The starting design is a 71-residue minibinder modelled against nucleolar essential protein 1 from Nosema.

Target: MTFLTVILKNSEILKKNDAFYKTHRSLKILLTSPLAKTSYLRVILHTSSNVMIELNSKLDIPSDIDEYSEMMEYLSKRMKLKTSDNKILAKVVKSKIEEHLDPNTYKIGLSPEGKQLTIDNSENVSYSVFINVDKEKEMNYEVEYNIRVSDYELGIDHSLFRLVNLFEKAYEIF

Starting binder: MSLLEQLRAGKLLSYREAQDLYDEMLENGPPPPSEDPPPGFTIEEYEAKQARWYDDMIEFRAEFYKQRAAQ

In silico complex, binder last:
Amino acid sequence: MTFLTVILKNSEILKKNDAFYKTHRSLKILLTSPLAKTSYLRVILHTSSNVMIELNSKLDIPSDIDEYSEMMEYLSKRMKLKTSDNKILAKVVKSKIEEHLDPNTYKIGLSPEGKQLTIDNSENVSYSVFINVDKEKEMNYEVEYNIRVSDYELGIDHSLFRLVNLFEKAYEIF
Amino acid sequence: MSLLEQLRAGKLLSYREAQDLYDEMLENGPPPPSEDPPPGFTIEEYEAKQARWYDDMIEFRAEFYKQRAAQ
């Protein structure tokens, strides 16, 4: 089964700066998608302060910004979000990103100058897409190659909608 | 009437029609997919159009599935 992992680099969950609001919008795009609802998608936050958070595709991201902020504050203090039946919806992790990726995953970024991706849905193929939330900061991760979702440099919202749509079409999910 | 408004009013779409229209919304986002406002827009007008487009993209597929589940 092909997996898509989206890694949001330079994300922000506590300080309400521009990256904080972009992180919130990015999570809404990703986690409300049909791709997330079928569990083909995993999301990892890698914050500017070097905190890593794994998010389950079932996590419901509050649309209200104050509720979202409270959820993220709770997560940062408790290290986990769980359901009443102990199913983990989010957890803070302290290891290197590579320890959370499939050994054979393609590690890719987005660029207008990147390759047009034909998604390989062969057994044991997975993709890990690194997205920089804060363009004023370096991503500090060397991807294997970039893919093109548009001929133009797009804002993060457009890029994520196109990315998710690309994978949804490849997996015949709508 | 927007596509989302038509869905909320009970218009039934096939999966193919929904996919084609979603692709159109994605490709033709109002305003164009760029970071800078076009000439003649205030920053506030442009941000409002982008925010509306963002909301419409998320809500379209949710509303489509909600209505099909009600069938």

The binder's second and third helices lie against the target's Phe161 and terminal Phe174, with salt bridges to Arg162, Glu168 and Lys169. The loop between these helices reaches the target's Leu154 and His158. All structures and effects here are computed, and none has been confirmed by experiment.

## Ala18 and Arg61

Q: Binder Ala18 and Arg61 both touch target Phe174, and Arg61 also meets target Pro34 and pairs with Glu168. What do A18V and R61W do?

A: The predicted effect is strongly negative. No reliable pose emerges, so added bulk and lost charge are only possible causes.

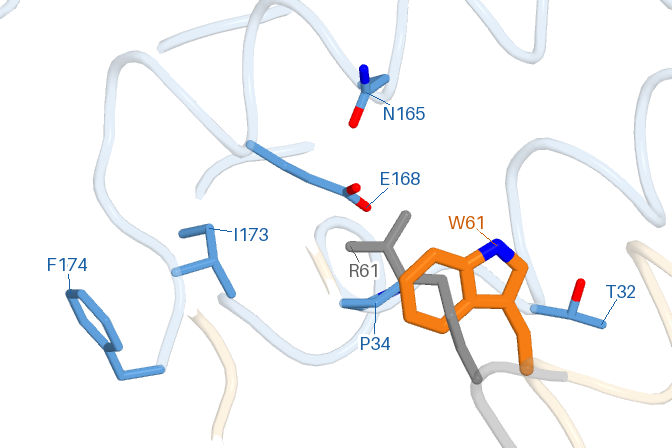
R61W near target Pro34, Glu168 and Phe174, with the old side chain gray, the new one orange and target residues blue. Here and below, any dashes link polar atoms that lie close in one sampled model; the text goes by what most predictions agree on, which may be fewer bonds.

## Pro33, Tyr54 and Phe60

Q: Binder Pro33 rests on target Leu154 and His158, Tyr54 on Arg25, Ile29, Asp157 and Phe161, and Phe60 grazes Phe174. How do P33S, Y54S and F60W fare?

A: The variant is predicted to bind more weakly. Ser54 hydrogen-bonds to target Asp157 but leaves Arg25 and Ile29, while Ser33 and Trp60 contribute little contact. Reduced nonpolar packing may be responsible.

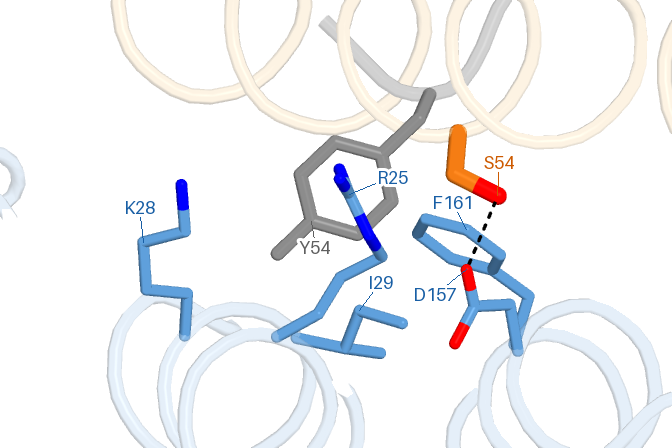
Y54S with target Arg25, Ile29, Asp157 and Phe161.

## Pro31 and Tyr54

Q: Binder Pro31 has no stable contact, while Tyr54 supplements its packing with a hydrogen bond to the backbone of target Arg25. What about P31Y with Y54L?

A: The predicted effect is positive, and this becomes the running best. Leu54 sits against target Asp157, His158 and Phe161, while Tyr31 makes no lasting contact. Leucine may fit this patch better, though neither replacement is tested alone.

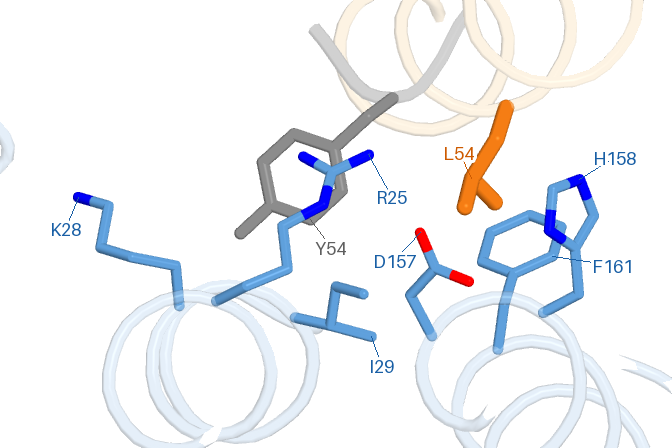
Y54L with target Asp157, His158 and Phe161.

## Pro32 and Pro33

Q: Both binder prolines now lean on target Tyr152. What follows from P32K and P33D?

A: Tighter binding is predicted, and both replacements are carried forward. The pose shifts: Asp33 forms a salt bridge with target Lys22 and a hydrogen bond to the Ile156 backbone, while Lys32 only brushes Gly155. Binder Tyr31 now reaches target Tyr152. Removing two rigid prolines plausibly lets the loop settle into these contacts.

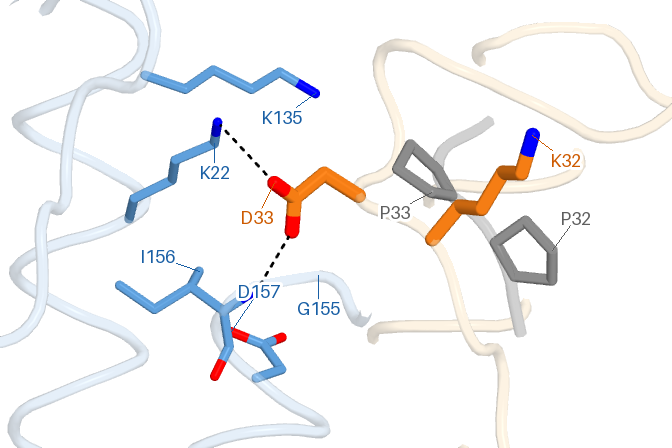
P33D and P32K near target Lys22, Gly155 and Ile156, with the old binder laid onto the new pose.

## Lys49 and Gln50

Q: Binder Lys49 has no regular target partner, and Gln50 hydrogen-bonds to target Asp157. What happens with K49L and Q50A?

A: The variant is predicted to bind much more weakly. Leu49 stays unengaged, Ala50 skims target His158, and binder Tyr31 loses its hold on target Tyr152 and Gly155. The local contacts do not explain so large a change.

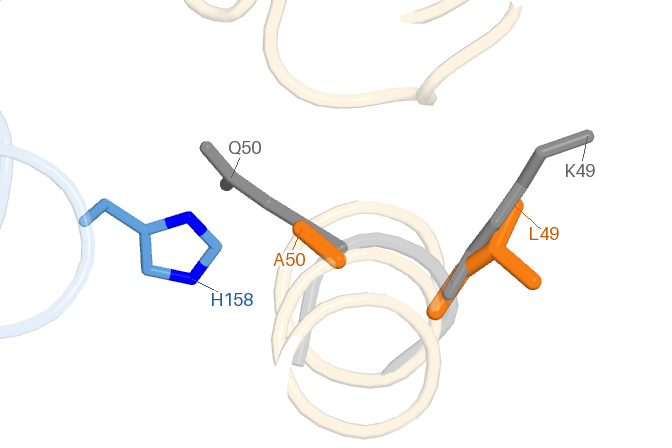
Q50A and K49L with target His158, the old binder laid onto the new pose.

## Phe64 and Tyr65

Q: Binder Phe64 and Tyr65 press on target Phe174, and Tyr65 hydrogen-bonds to its backbone. Do F64Y and Y65W matter?

A: The predicted effect is neutral, so the running best stands. Tyr64 stays on target Phe174, while Trp65 moves to Pro34, Lys37, Thr38 and Ile173, perhaps trading one surface for an equivalent one.

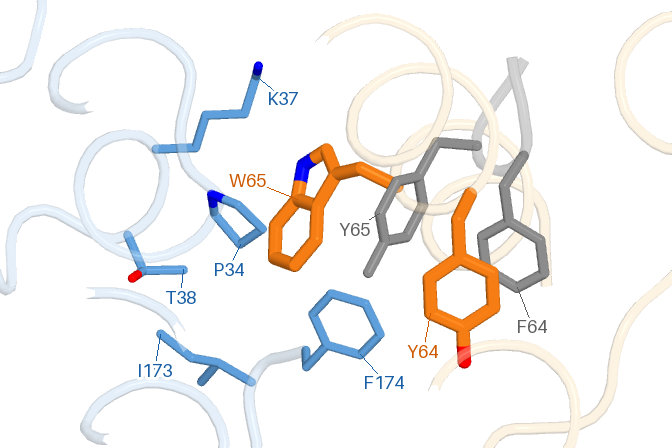
Y65W and F64Y with target Pro34, Lys37, Thr38, Ile173 and Phe174.

## Glu35 and Tyr65

Q: Binder Glu35 pairs with target Lys22, and Tyr65 holds Phe174. What if Y65W comes with E35D?

A: Predicted binding is essentially unchanged, and neither is kept. Asp35 pairs with target Lys135 instead, and Trp65 preserves both tyrosine contacts, so the exchanges appear even.

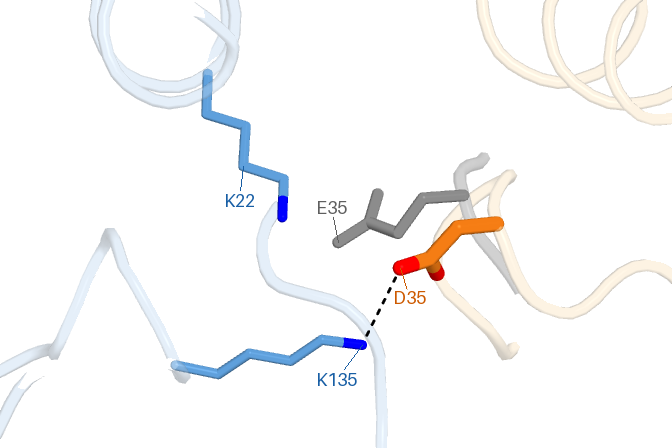
E35D with target Lys22 and Lys135.

## Pro30, Tyr31 and Tyr65

Q: The backbone of binder Pro30 bonds to target His158. Tyr31 covers target Tyr152, Leu154 and His158 and bonds backbone to backbone with Gly155, while Tyr65 holds Phe174. What do P30L, Y31M and Y65K bring?

A: The predicted effect is sharply negative. With no trustworthy pose, disruption of the loop's seating is only a guess.

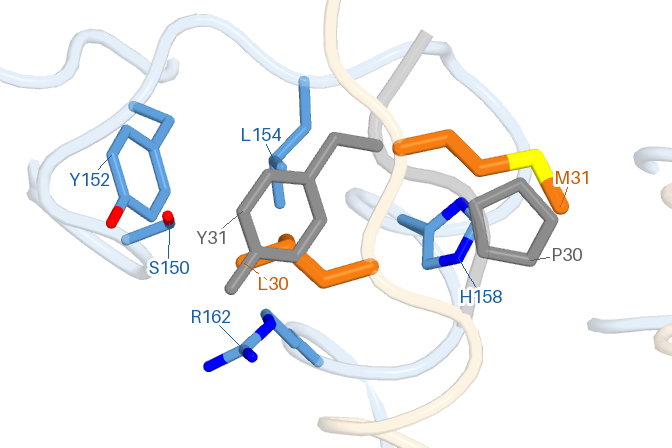
Y31M and P30L near target Tyr152, Leu154 and His158.

## Pro30 and Glu35

Q: Binder Pro30 has its backbone bond to target His158, and Glu35 its salt bridge to Lys22. How does P30K with E35Q compare?

A: Far weaker binding is predicted. Lys30 hardly reaches target Leu154 and His158, Gln35 has no steady partner, and binder Tyr31 leaves target Tyr152. The loop probably relies on proline's shape, the acid's charge, or both.

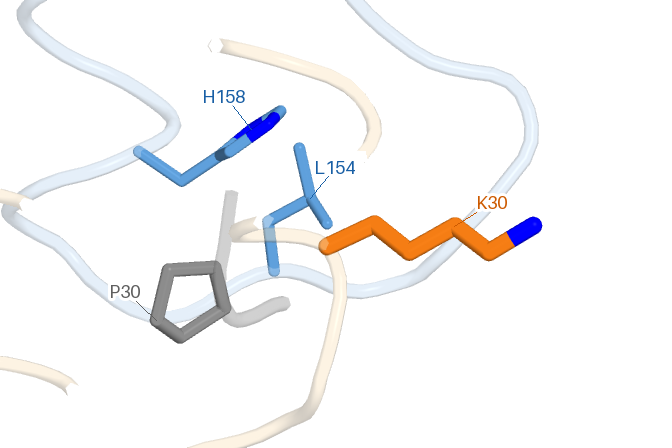
P30K with target Leu154 and His158.

## Leu26 and Gly29

Q: Binder Leu26 nestles against target Phe161, Arg162 and Asn165, with a backbone bond to His158, which Gly29 grazes. What comes of L26W and G29L?

A: The variant is predicted to bind far more weakly and has no dependable pose. Larger side chains may crowd the target helix, or the loop may need glycine's flexibility.

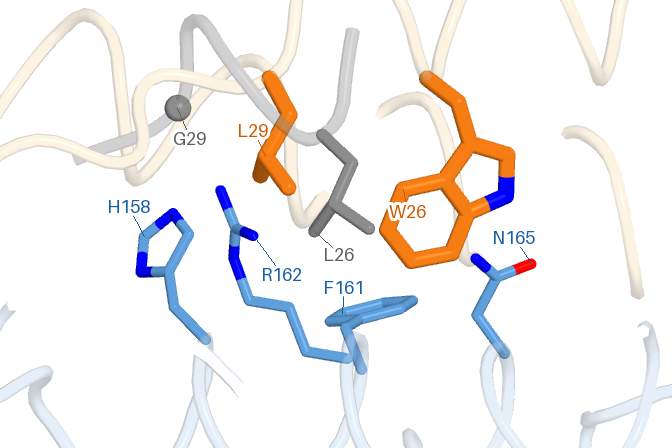
L26W and G29L near target His158, Phe161, Arg162 and Asn165.

## Leu54 and Tyr65

Q: Binder Leu54 now contacts target Arg25, Ile29 and Phe161, and Tyr65 still holds Phe174. What about L54F and Y65E?

A: The predicted effect is negligible, and the running best stays. Phe54 adds target Lys28 and Asp157, while Glu65 exchanges Phe174 for a salt bridge with Lys37. Gains and losses may cancel.

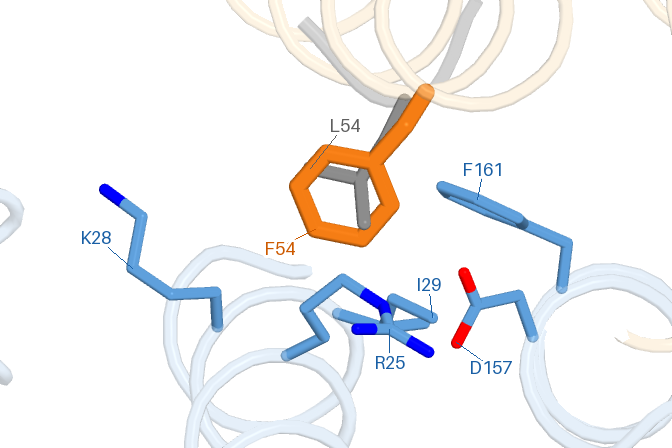
L54F with target Arg25, Lys28, Ile29, Asp157 and Phe161.

## Gln50, Ile58 and Tyr65

Q: Binder Gln50 bonds to target Asp157, Ile58 touches Lys28 and Phe161, and Tyr65 sits on Phe174. How do Q50A, I58L and Y65W combine?

A: The variant is predicted to bind more tightly and becomes the running best. Leu58 adds target Ile29, Trp65 keeps the Phe174 contacts, and Ala50 gives up the hydrogen bond. Leucine's extra packing is a plausible contributor, but is not isolated. Q50A evidently need not be harmful.

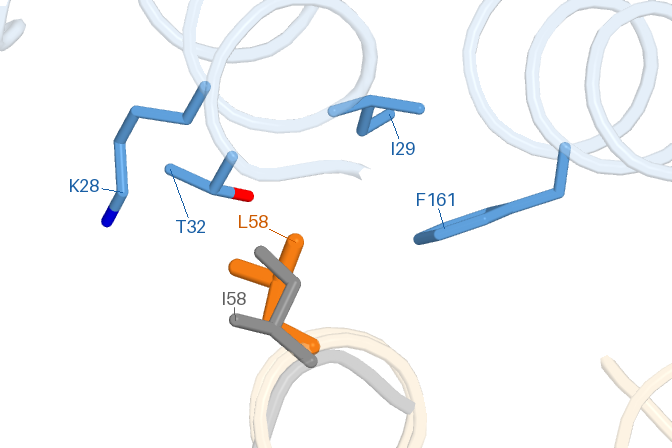
I58L with target Lys28, Ile29 and Phe161.

## Glu27, Ser34 and Lys49

Q: Binder Glu27 pairs with target Arg162, while Ser34 and Lys49 lack stable contacts. What do E27D, S34P and K49L do?

A: Predicted binding holds about level, and none is carried forward. Asp27 retains the salt bridge, suggesting that either acid serves. Binder Pro34 meets target Arg25, and Leu49 remains unengaged.

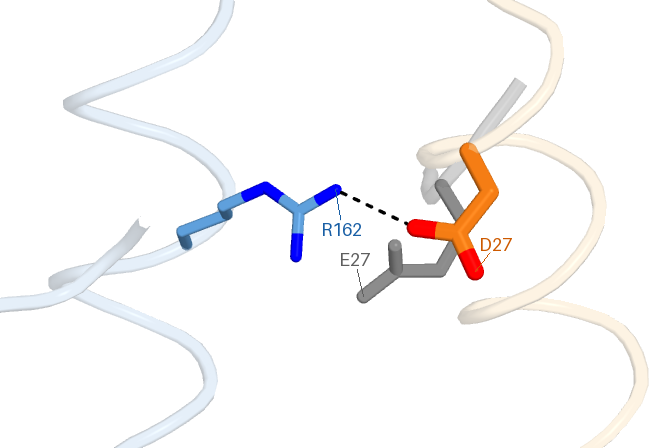
E27D with target Arg162.

## Tyr22 and Leu54

Q: Binder Tyr22 lies on target Phe174, and Leu54 on Arg25, Ile29 and Phe161. What is the effect of Y22F and L54V?

A: The predicted effect is negative. Both positions keep their partners, with Phe22 adding target Asn165 and Val54 adding Asp157, so their contacts offer no clear explanation. Elsewhere, binder Arg61 loses its salt bridge to target Glu168, which may matter.

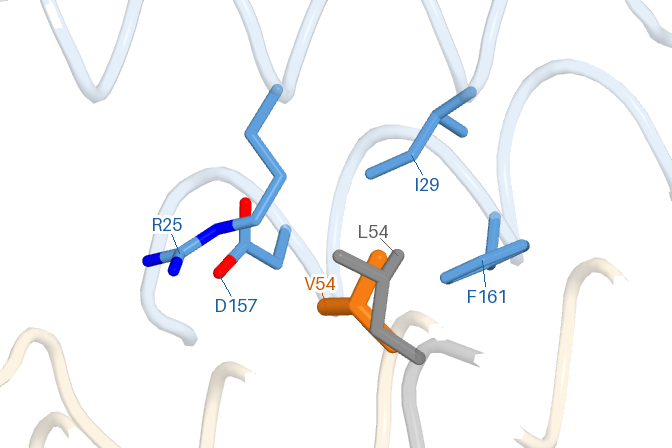
L54V with target Arg25, Ile29, Asp157 and Phe161.

## Leu26 and Glu35

Q: Binder Leu26 packs against target Phe161, Arg162 and Asn165. Glu35 pairs with target Lys22 but lies near the like-charged Asp18. How do L26R and E35V fare?

A: Much weaker binding is predicted. The pose shifts, with Arg26 turning to target Asn165 and Glu168 and Val35 left without a steady contact. Salt bridges to target Lys22, Arg162 and Lys169 disappear. Arginine's new pairing apparently cannot offset these losses and the lost leucine packing.

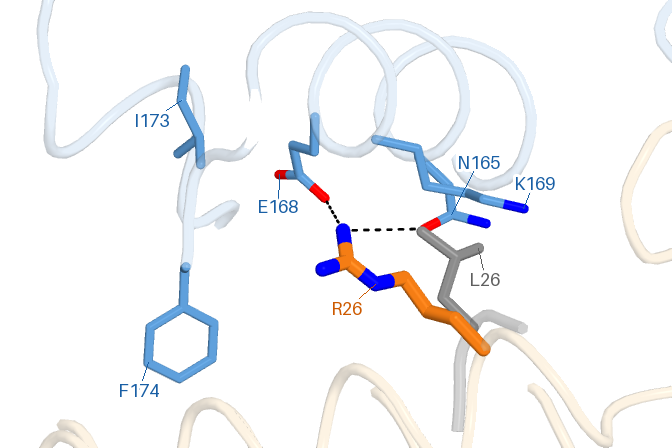
L26R near target Asn165 and Glu168, with the old binder laid onto the new pose.

## Lys32 and Arg61

Q: Binder Lys32 brushes target Gly155, while Arg61 touches Pro34 and Phe174 and pairs with Glu168. What happens with K32G and R61W?

A: The predicted effect is strongly negative. Gly32 just reaches target Glu153, and Trp61 keeps only target Pro34. Both variants containing R61W fare badly, which suggests that arginine matters here, although each includes another replacement.

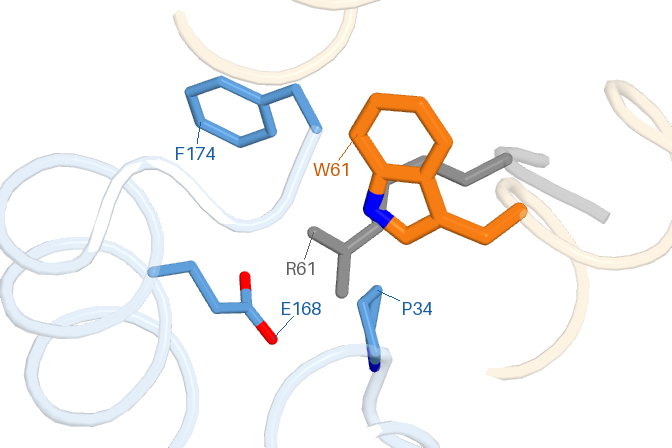
R61W with target Pro34, Glu168 and Phe174.

## What the target wants

The best design overall carries P31Y, P32K, P33D, Q50A, Y54L, I58L and Y65W. It has a confidently modelled interface and is predicted to bind far more tightly than the start.

Final binder: MSLLEQLRAGKLLSYREAQDLYDEMLENGPYKDSEDPPPGFTIEEYEAKAARWLDDMLEFRAEFWKQRAAQ

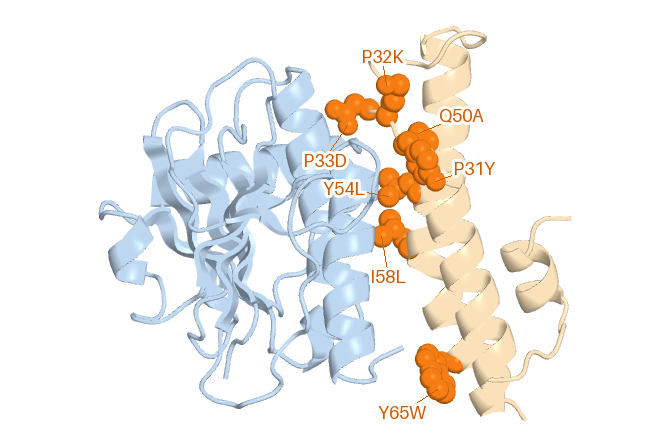
The final complex, with the target pale blue, the binder pale orange and side chains that differ from the start as orange spheres.

The predictions favor nonpolar cover for two target phenylalanines. Binder Leu26, Trp53, Leu54, Met57 and Leu58 surround Phe161, while Tyr15, Ala18, Gln19, Tyr22, Phe64 and Trp65 gather around Phe174. Binder position 65 tolerates some variety, and position 54 does best in variants with leucine or phenylalanine.

They also favor matched charges: acids at binder positions 23 and 27 for target Lys169 and Arg162, acids at 33 and 35 for Lys22, and Arg61 for Glu168. In the loop, binder Pro30 and Tyr31 sit along target Tyr152 to His158.

With the caution that replacements always come in groups, the predictions argue against tryptophan at binder position 61, tryptophan or arginine at 26, serine or valine at 54, replacing Pro30, and removing the charge at 35.